# Nanobody substitutions against a helix-turn-helix protein

The target is a helix-turn-helix domain-containing protein from Actinomycetes.

Target sequence: MSSTQGDPGRRFLTLPDVAEILATSVAQVRALVQAGELRYIQIGGRQQYRIEAVELEKYIARMYAEADAKSGSRSSPADGAR

Starting nanobody, numbered sequentially along the chain: QVQLVETGGGLVQAGGSLRLSCVASGGTFRIIAMGWFRQAPGKERDFVAGIPWNGDITYYQDSVKGRFTISRDNAKNTVYLQMNSLKPEDTAVYYCKARLRSSSGTFTIEEVWGRGTLVTVSS

All the structures and binding outcomes described here come from computation, and none has been measured.

## CDR2 and CDR3 along the target helix

What happens when the binder takes N54→G in CDR2?

Result: The variant is disfavored by the calculation. Binder N54 only grazes target E57, K58 and A61, and glycine makes no lasting contact. The pose shifts and binder R30 gains a salt bridge to target E57, but this evidently does not compensate. Even a lightly engaged side chain may help seat a loop. The starting sequence remains the working design.

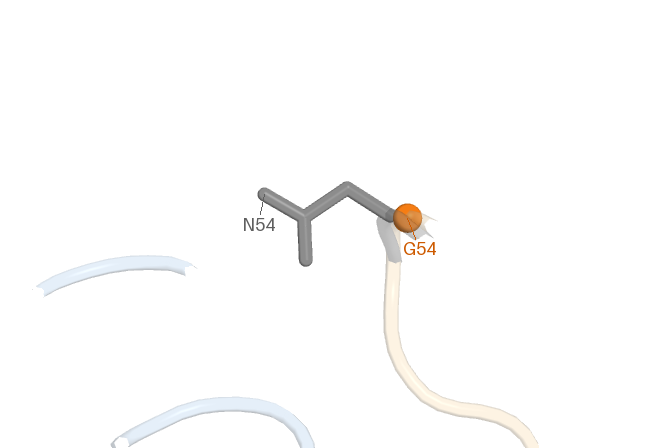
N54→G, with no target residue near enough to draw; close-ups show old side chains in gray, new ones in orange and target residues in blue. In every panel, a dashed line is a polar contact in that particular model; the description keeps to bonds found in a majority of the models.

How do S102→R and E111→D fare together in CDR3?

Result: The pair is predicted to be severely damaging and is dropped. Binder S102 has no regular partner, while E111 sits near the like charge of target D68. Aspartate shortens that side chain but keeps its negative charge. The variant cannot be placed on the target with confidence, so the contacts do not reveal which substitution is responsible.

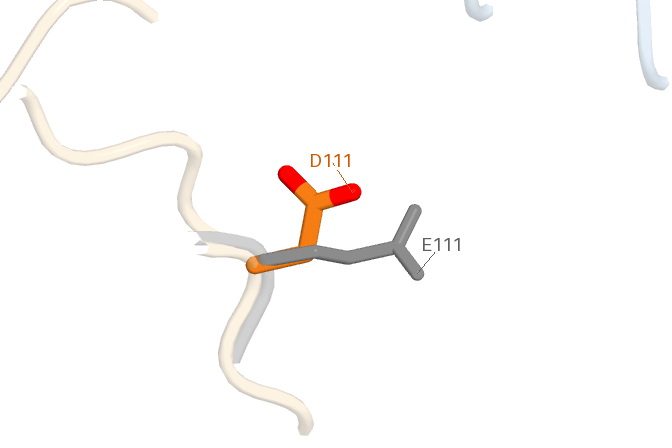
E111→D laid onto the earlier pose, with no target residue close enough to appear.

What about I51→Y, P52→A and N54→Q in CDR2, with I109→L in CDR3?

Result: This variant is less likely to bind, by the model, and the working design stands. Binder P52 rests against target A61 and A65, and I109 against target Y64, whereas I51 and N54 make only glancing contact. No reliable pose emerges. Reshaping so much of CDR2 may disturb its fit, though no single substitution can be blamed.

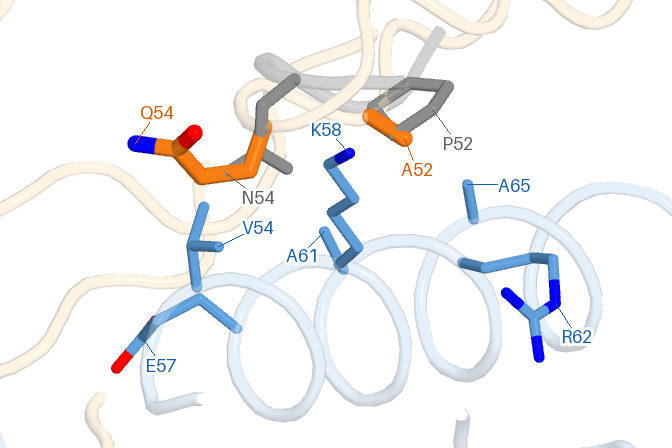
P52→A and N54→Q beside target V54, E57, K58, A61, R62 and A65.

Suppose Y59→R in CDR2 is combined with R99→F in CDR3?

Result: The calculation strongly disfavors the combination, which is not kept. The ring of binder Y59 lies across target A65, E66 and A69. Binder R99 leans on target Y64 and forms a salt bridge with D68. The variant has no trustworthy pose, plausibly because it gives up both a flat packing surface and a polar partner for that aspartate.

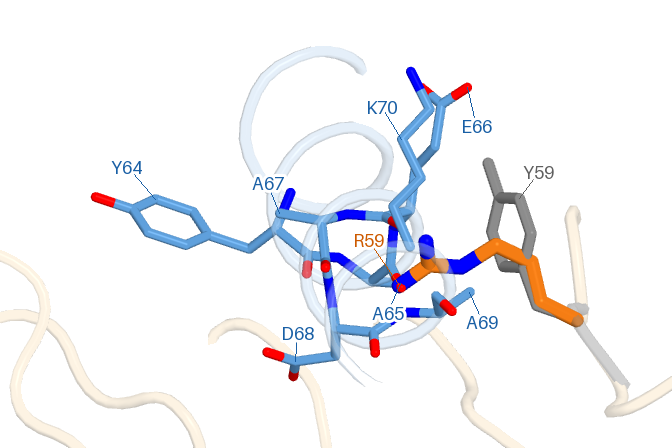
Y59→R laid onto the earlier pose, along target Y64 through K70.

What follows from the neighboring CDR2 substitutions N54→D and G55→N?

Result: They are predicted to be damaging and are set aside. Binder G55 has no stable contact to lose, but aspartate at 54 brings a negative charge near both target E57 and K58. Repulsion from the glutamate or a changed loop shape could matter. With the pose uncertain, neither explanation can be checked.

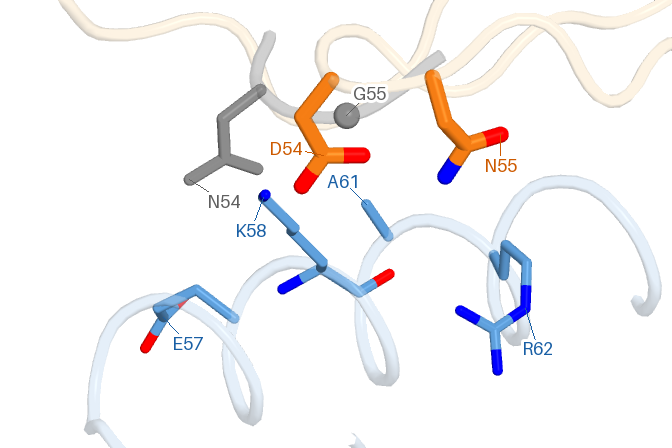
N54→D and G55→N near target E57, K58, A61 and R62.

## The surface around target A61 and A65

How does the binder respond to A33→W in CDR1 with Y59→V in CDR2?

Result: By the model, it is far less likely to bind, so neither is retained. Both original residues touch target A65. An alanine on a helix lets a partner approach closely, so tryptophan may be too large at 33, while valine offers much less surface than tyrosine at 59. No dependable pose is found to test either idea.

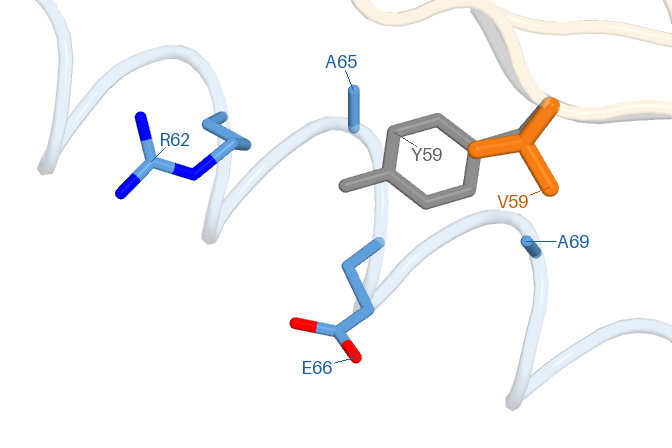
Y59→V laid onto the earlier pose, facing target R62, A65, E66 and A69.

Where do W53→E, G55→S and Y59→R in CDR2, plus I109→G in CDR3, lead?

Result: The set is heavily disfavored by the calculation and is discarded. Binder W53 only brushes target A61, and G55 has no consistent partner. The more substantial contacts at stake are the tyrosine's cover of the helix and the isoleucine's packing against target Y64. Losing that nonpolar surface could explain why the model settles on no clear pose.

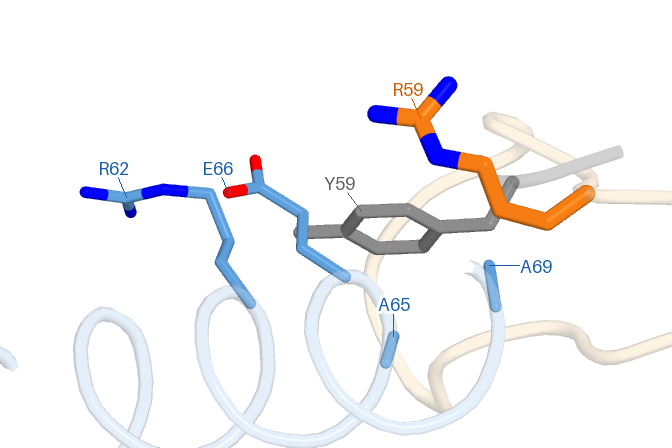
Y59→R with target R62, A65, E66 and A69.

What if A33→K, N54→S, I57→P and R99→I arrive together, across all three CDRs?

Result: Severe damage is predicted, and the working design is unchanged. Lysine puts a long, charged chain where binder A33 meets target A65. Proline constrains the backbone where binder I57 contacts target R62, and isoleucine at 99 cannot pair with the charge of target D68. Any of these might contribute, as might serine at 54, but the pose is too uncertain to tell.

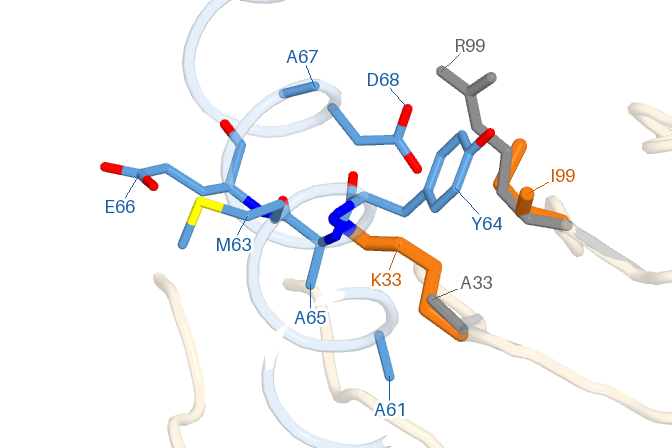
A33→K and R99→I laid onto the earlier pose, near target A61 and M63 through D68.

How does CDR1 take I32→F with A33→P?

Result: The variant is much less likely to bind, by the model, and goes no further. Binder I32 and A33 meet target A61 and A65, which lie one helical turn apart. A bulky ring beside a backbone-restricting proline may spoil this close fit, although there is no credible new pose to inspect.

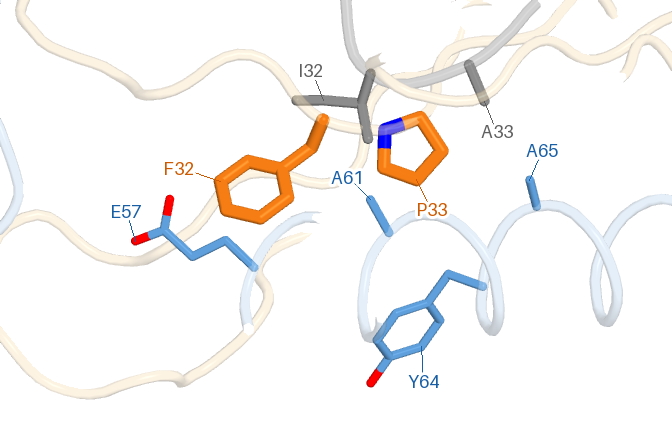
A33→P and I32→F opposite target E57, A61, Y64 and A65.

What is the effect of P52→Y and Y59→D in CDR2?

Result: The calculation disfavors them by a wide margin, and both are dropped. Tyrosine needs more room than binder P52 takes up against target A61 and A65. Aspartate at 59 removes a ring and brings negative charge toward target E66. Crowding and repulsion are both reasonable guesses for a variant whose pose is unresolved.

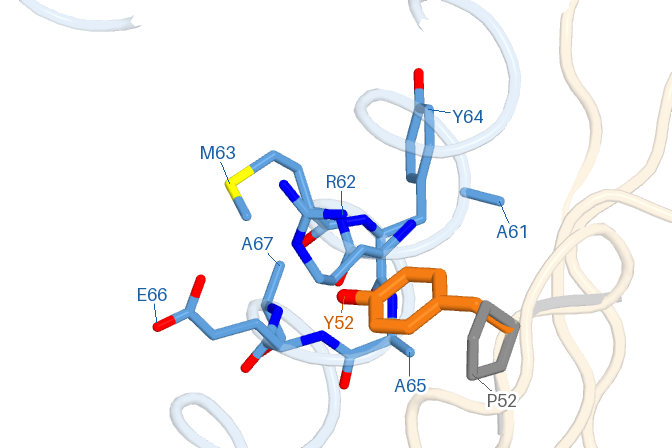
P52→Y laid onto the earlier pose, along target A61 through A67.

What comes of I32→H in CDR1, P52→N in CDR2, and R99→N and I109→F in CDR3?

Result: Together they are predicted to be highly damaging, and none is kept. The binder's nonpolar contacts with target A61, at 32 and 52, become polar. Both binder residues against target Y64 also change, and the charge that pairs with target D68 goes. The model finds no convincing placement, and these effects cannot be separated.

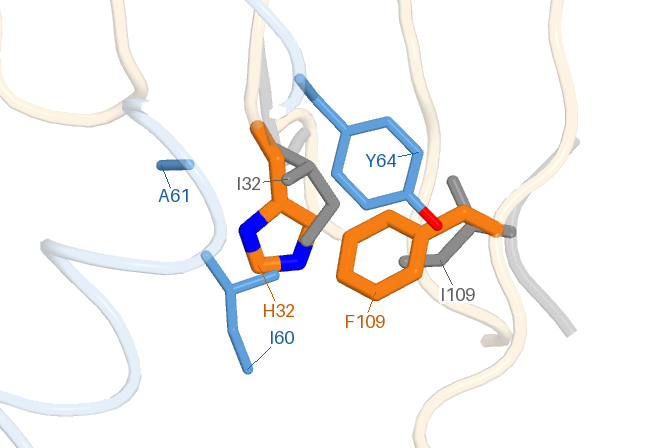
I109→F and I32→H laid onto the earlier pose, beside target I60, A61 and Y64.

And P52→M with Y59→F, both in CDR2?

Result: This pair is strongly disfavored by the calculation, leaving the starting sequence as the working design. Both positions flank target A65. Methionine is longer and more flexible than proline, while phenylalanine keeps the ring at 59 and lacks only the hydroxyl. Without a reliable pose, it is unclear whether the cost lies in that hydroxyl, at position 52 or in both.

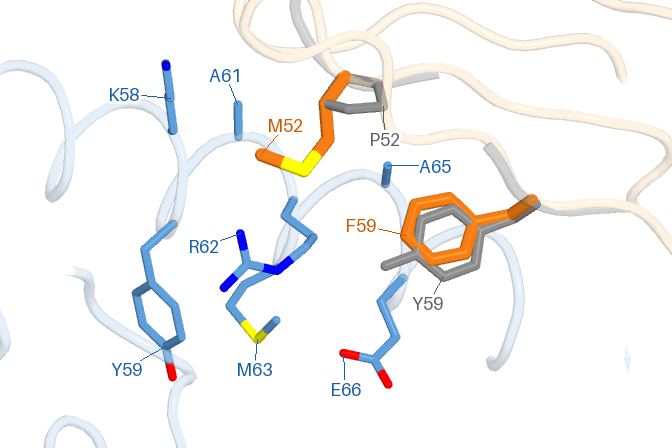
Y59→F and P52→M laid onto the earlier pose, with target residues including A61, R62, A65 and E66.

## CDR2 beside target K58 and A61

What does N54→I do on its own?

Result: It is predicted to be advantageous and enters the working design. The pose shifts, and where asparagine only skimmed the helix, isoleucine packs against target K58. Lysine carries its charge at the end of a hydrocarbon stalk, which a nonpolar side chain can rest on. That reading also fits the poorer prediction for glycine here.

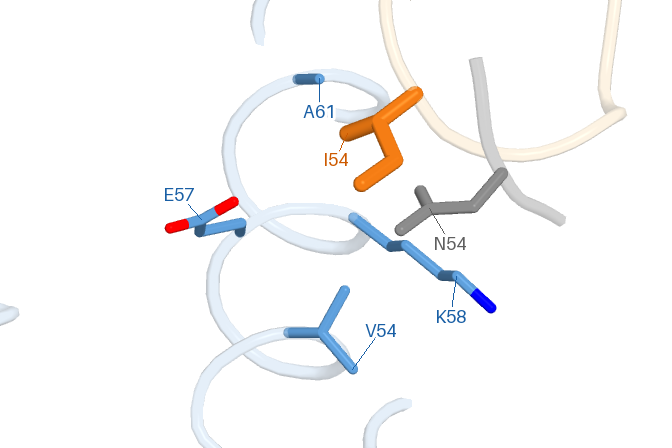
N54→I next to target V54, E57, K58 and A61.

From there, how do I32→V in CDR1 and I54→R in CDR2 compare?

Result: The variant is less likely to bind, by the model, so both isoleucines stay. Binder V32 keeps the contacts that I32 now makes with target A61 and Y64, and adds I60. Binder R54 still touches target K58 and forms a salt bridge with E57. However, the pose moves and binder I57 leaves target R62, although binder E111 also moves clear of target D68. The contacts do not fully explain the outcome, but a new salt bridge clearly need not improve a prediction.

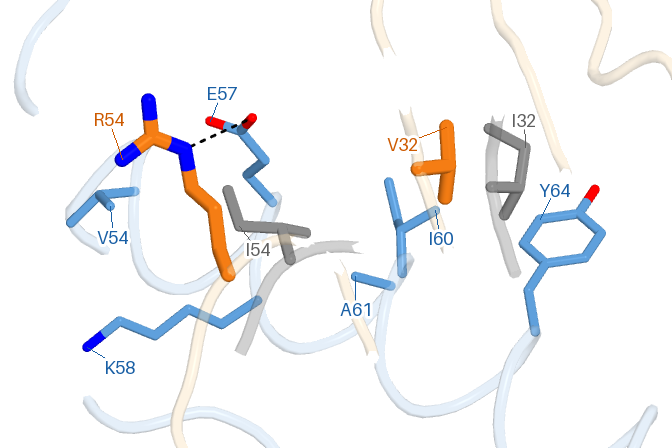
I54→R and I32→V among target V54, E57, K58, I60, A61 and Y64.

What happens with P52→E alone in CDR2?

Result: The prediction is one of severe damage, and proline stays. Binder P52 fits against target A61 and A65, and with glutamate the complex has no well-defined pose. In this sequence, the loop may be unable to accommodate a longer, charged side chain against those small nonpolar residues.

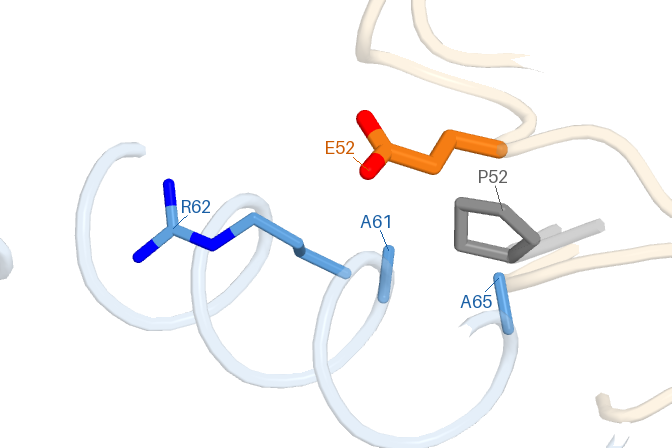
P52→E near target A61, R62 and A65.

## The CDR3 loop, with changes in CDR2

How does P52→A in CDR2 perform alongside F107→W in CDR3?

Result: The pair is favored by the calculation, and both join the working design. Binder F107 has no persistent contact, whereas W107 packs against target I21, A53, L56, E57 and I60. Its larger ring system seems well suited to this mostly nonpolar patch. Binder A52 keeps target A61 but lets go of A65.

As the pose shifts, binder I32 trades target Y64 for E57 and I60, framework F37 reaches target G72, and binder E111 leaves the like charge of target D68. Tryptophan is the likelier source of the gain, but it is not tested alone.

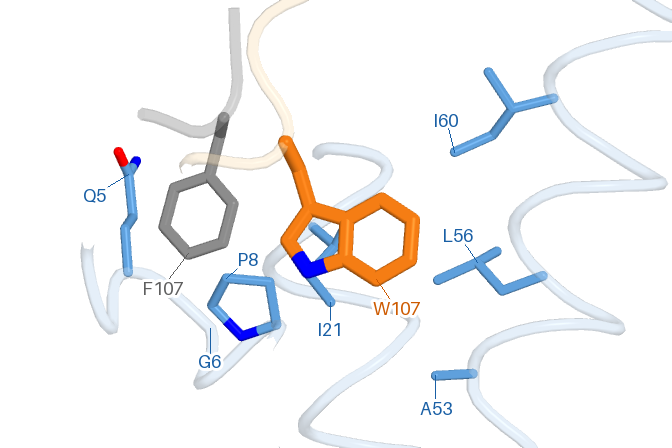
F107→W with the old binder laid onto the new pose, near target residues including I21, A53, L56 and I60.

What of A52→P and I54→K in CDR2, with T106→G and W107→F in CDR3?

Result: This variant is far less likely to bind, by the model, and is not adopted. It reverses the previous pair, removing the tryptophan from its patch. It also puts a positive charge beside target K58, where binder I54 now packs along with E57. Binder T106 has only a fleeting contact with target Q5. No secure pose remains, and the loss may have several causes.

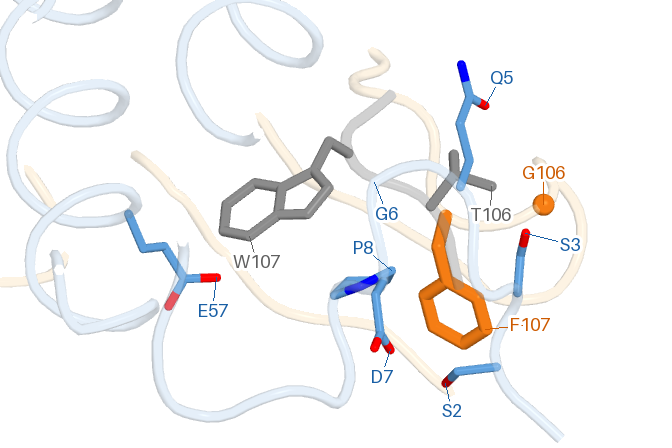
W107→F and T106→G laid onto the earlier pose, near target S2, S3, Q5 through P8, and E57.

What does G105→L change in CDR3?

Result: It is predicted to be tolerated, with essentially no difference, and the working design keeps glycine. Binder G105 just grazes target P8, and leucine finds no lasting partner. Added nonpolar bulk seems to offer little when it has nothing to rest against.

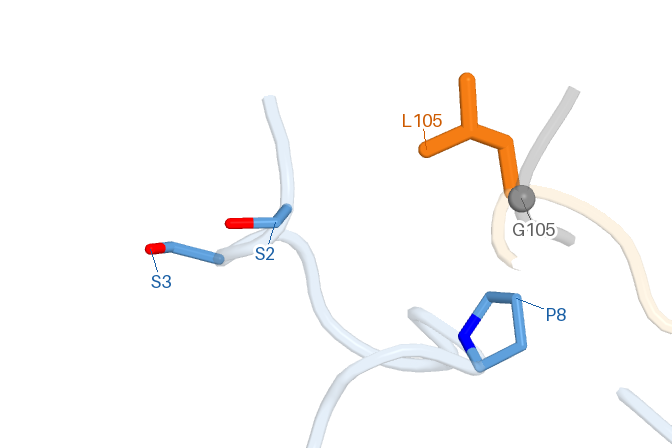
G105→L near target S2, S3 and P8.

How do A52→E and G55→N in CDR2 combine with R99→Y and T106→G in CDR3?

Result: The calculation favors this variant, and all four substitutions are carried forward. Binder E52 keeps target A61 and also packs against R62, while N55 reaches target K58, which glycine did not. Binder Y99 stays on target Y64 and replaces the salt bridge to D68 with packing and a hydrogen bond. G106 has no regular contact. Meanwhile, binder F37 leaves target G72, binder I57 leaves target R62, and binder K97 stops packing against target D68 but keeps its salt bridge.

No one substitution can take the credit. Glutamate at 52 was strongly disfavored earlier, and asparagine at 55 belonged to a disfavored pair, so their effects probably depend on the surrounding sequence and pose.

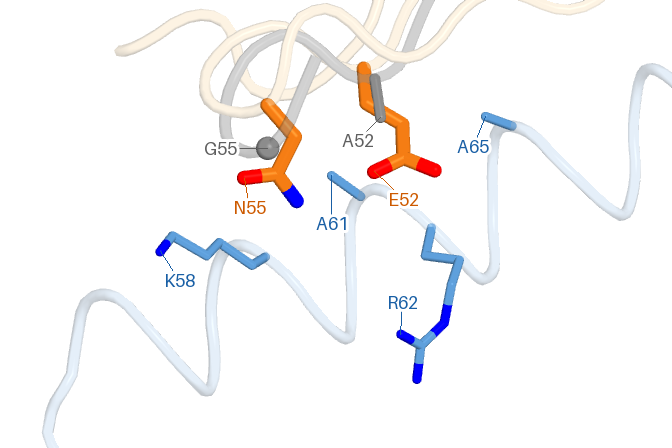
A52→E and G55→N beside target K58, A61, R62 and A65.

## What the target wants

That last variant is the best design overall. It has a confidently modelled interface and is predicted to be far more likely to bind than the start, from which it differs by P52→E, N54→I, G55→N, R99→Y, T106→G and F107→W.

Final sequence: QVQLVETGGGLVQAGGSLRLSCVASGGTFRIIAMGWFRQAPGKERDFVAGIEWINDITYYQDSVKGRFTISRDNAKNTVYLQMNSLKPEDTAVYYCKAYLRSSSGGWTIEEVWGRGTLVTVSS

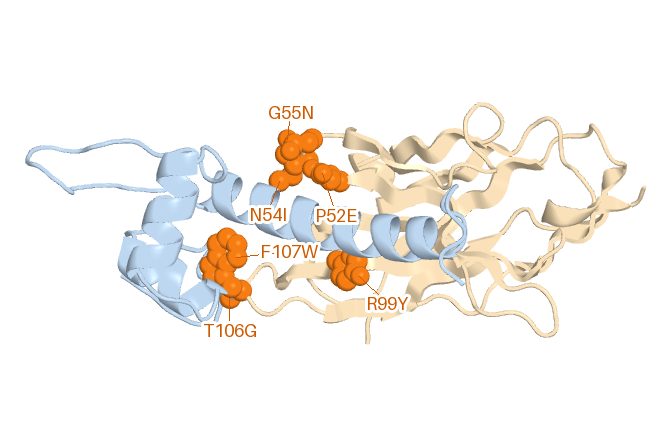
The whole final complex, with the target in pale blue, the binder in pale orange and side chains that differ from the start as orange spheres.

The predictions favor a binder that lies along the target helix from A53 to G72. At one end, they favor a large aromatic, binder W107, against target I21, A53, L56 and I60. Nonpolar binder I32 and I109 continue that cover over target I60, A61 and Y64, while binder R30 and R101 supply positive charge to target E57.

In CDR2, the best-isolated gain is nonpolar I54 against target K58. Binder N55 joins it there, and E52 lies against target A61 and R62, though glutamate is favored only in the later sequence. Farther along, binder Y59 covers target A65, E66 and A69, and framework F37 and F47 lie against target D68. That aspartate also takes a salt bridge from binder K97 and a hydrogen bond from Y99, suggesting that position 99 suits a side chain able both to pack and to donate a hydrogen bond.

The predictions argue against reducing position 54 to glycine, or adding a salt bridge without regard to the packing around it. Every variant that replaces binder Y59, enlarges A33 or leaves position 99 without arginine or tyrosine is strongly disfavored, although each carries other substitutions too. The modelled gains come with new packing against the target's helices, and each needs judging in the sequence that carries it.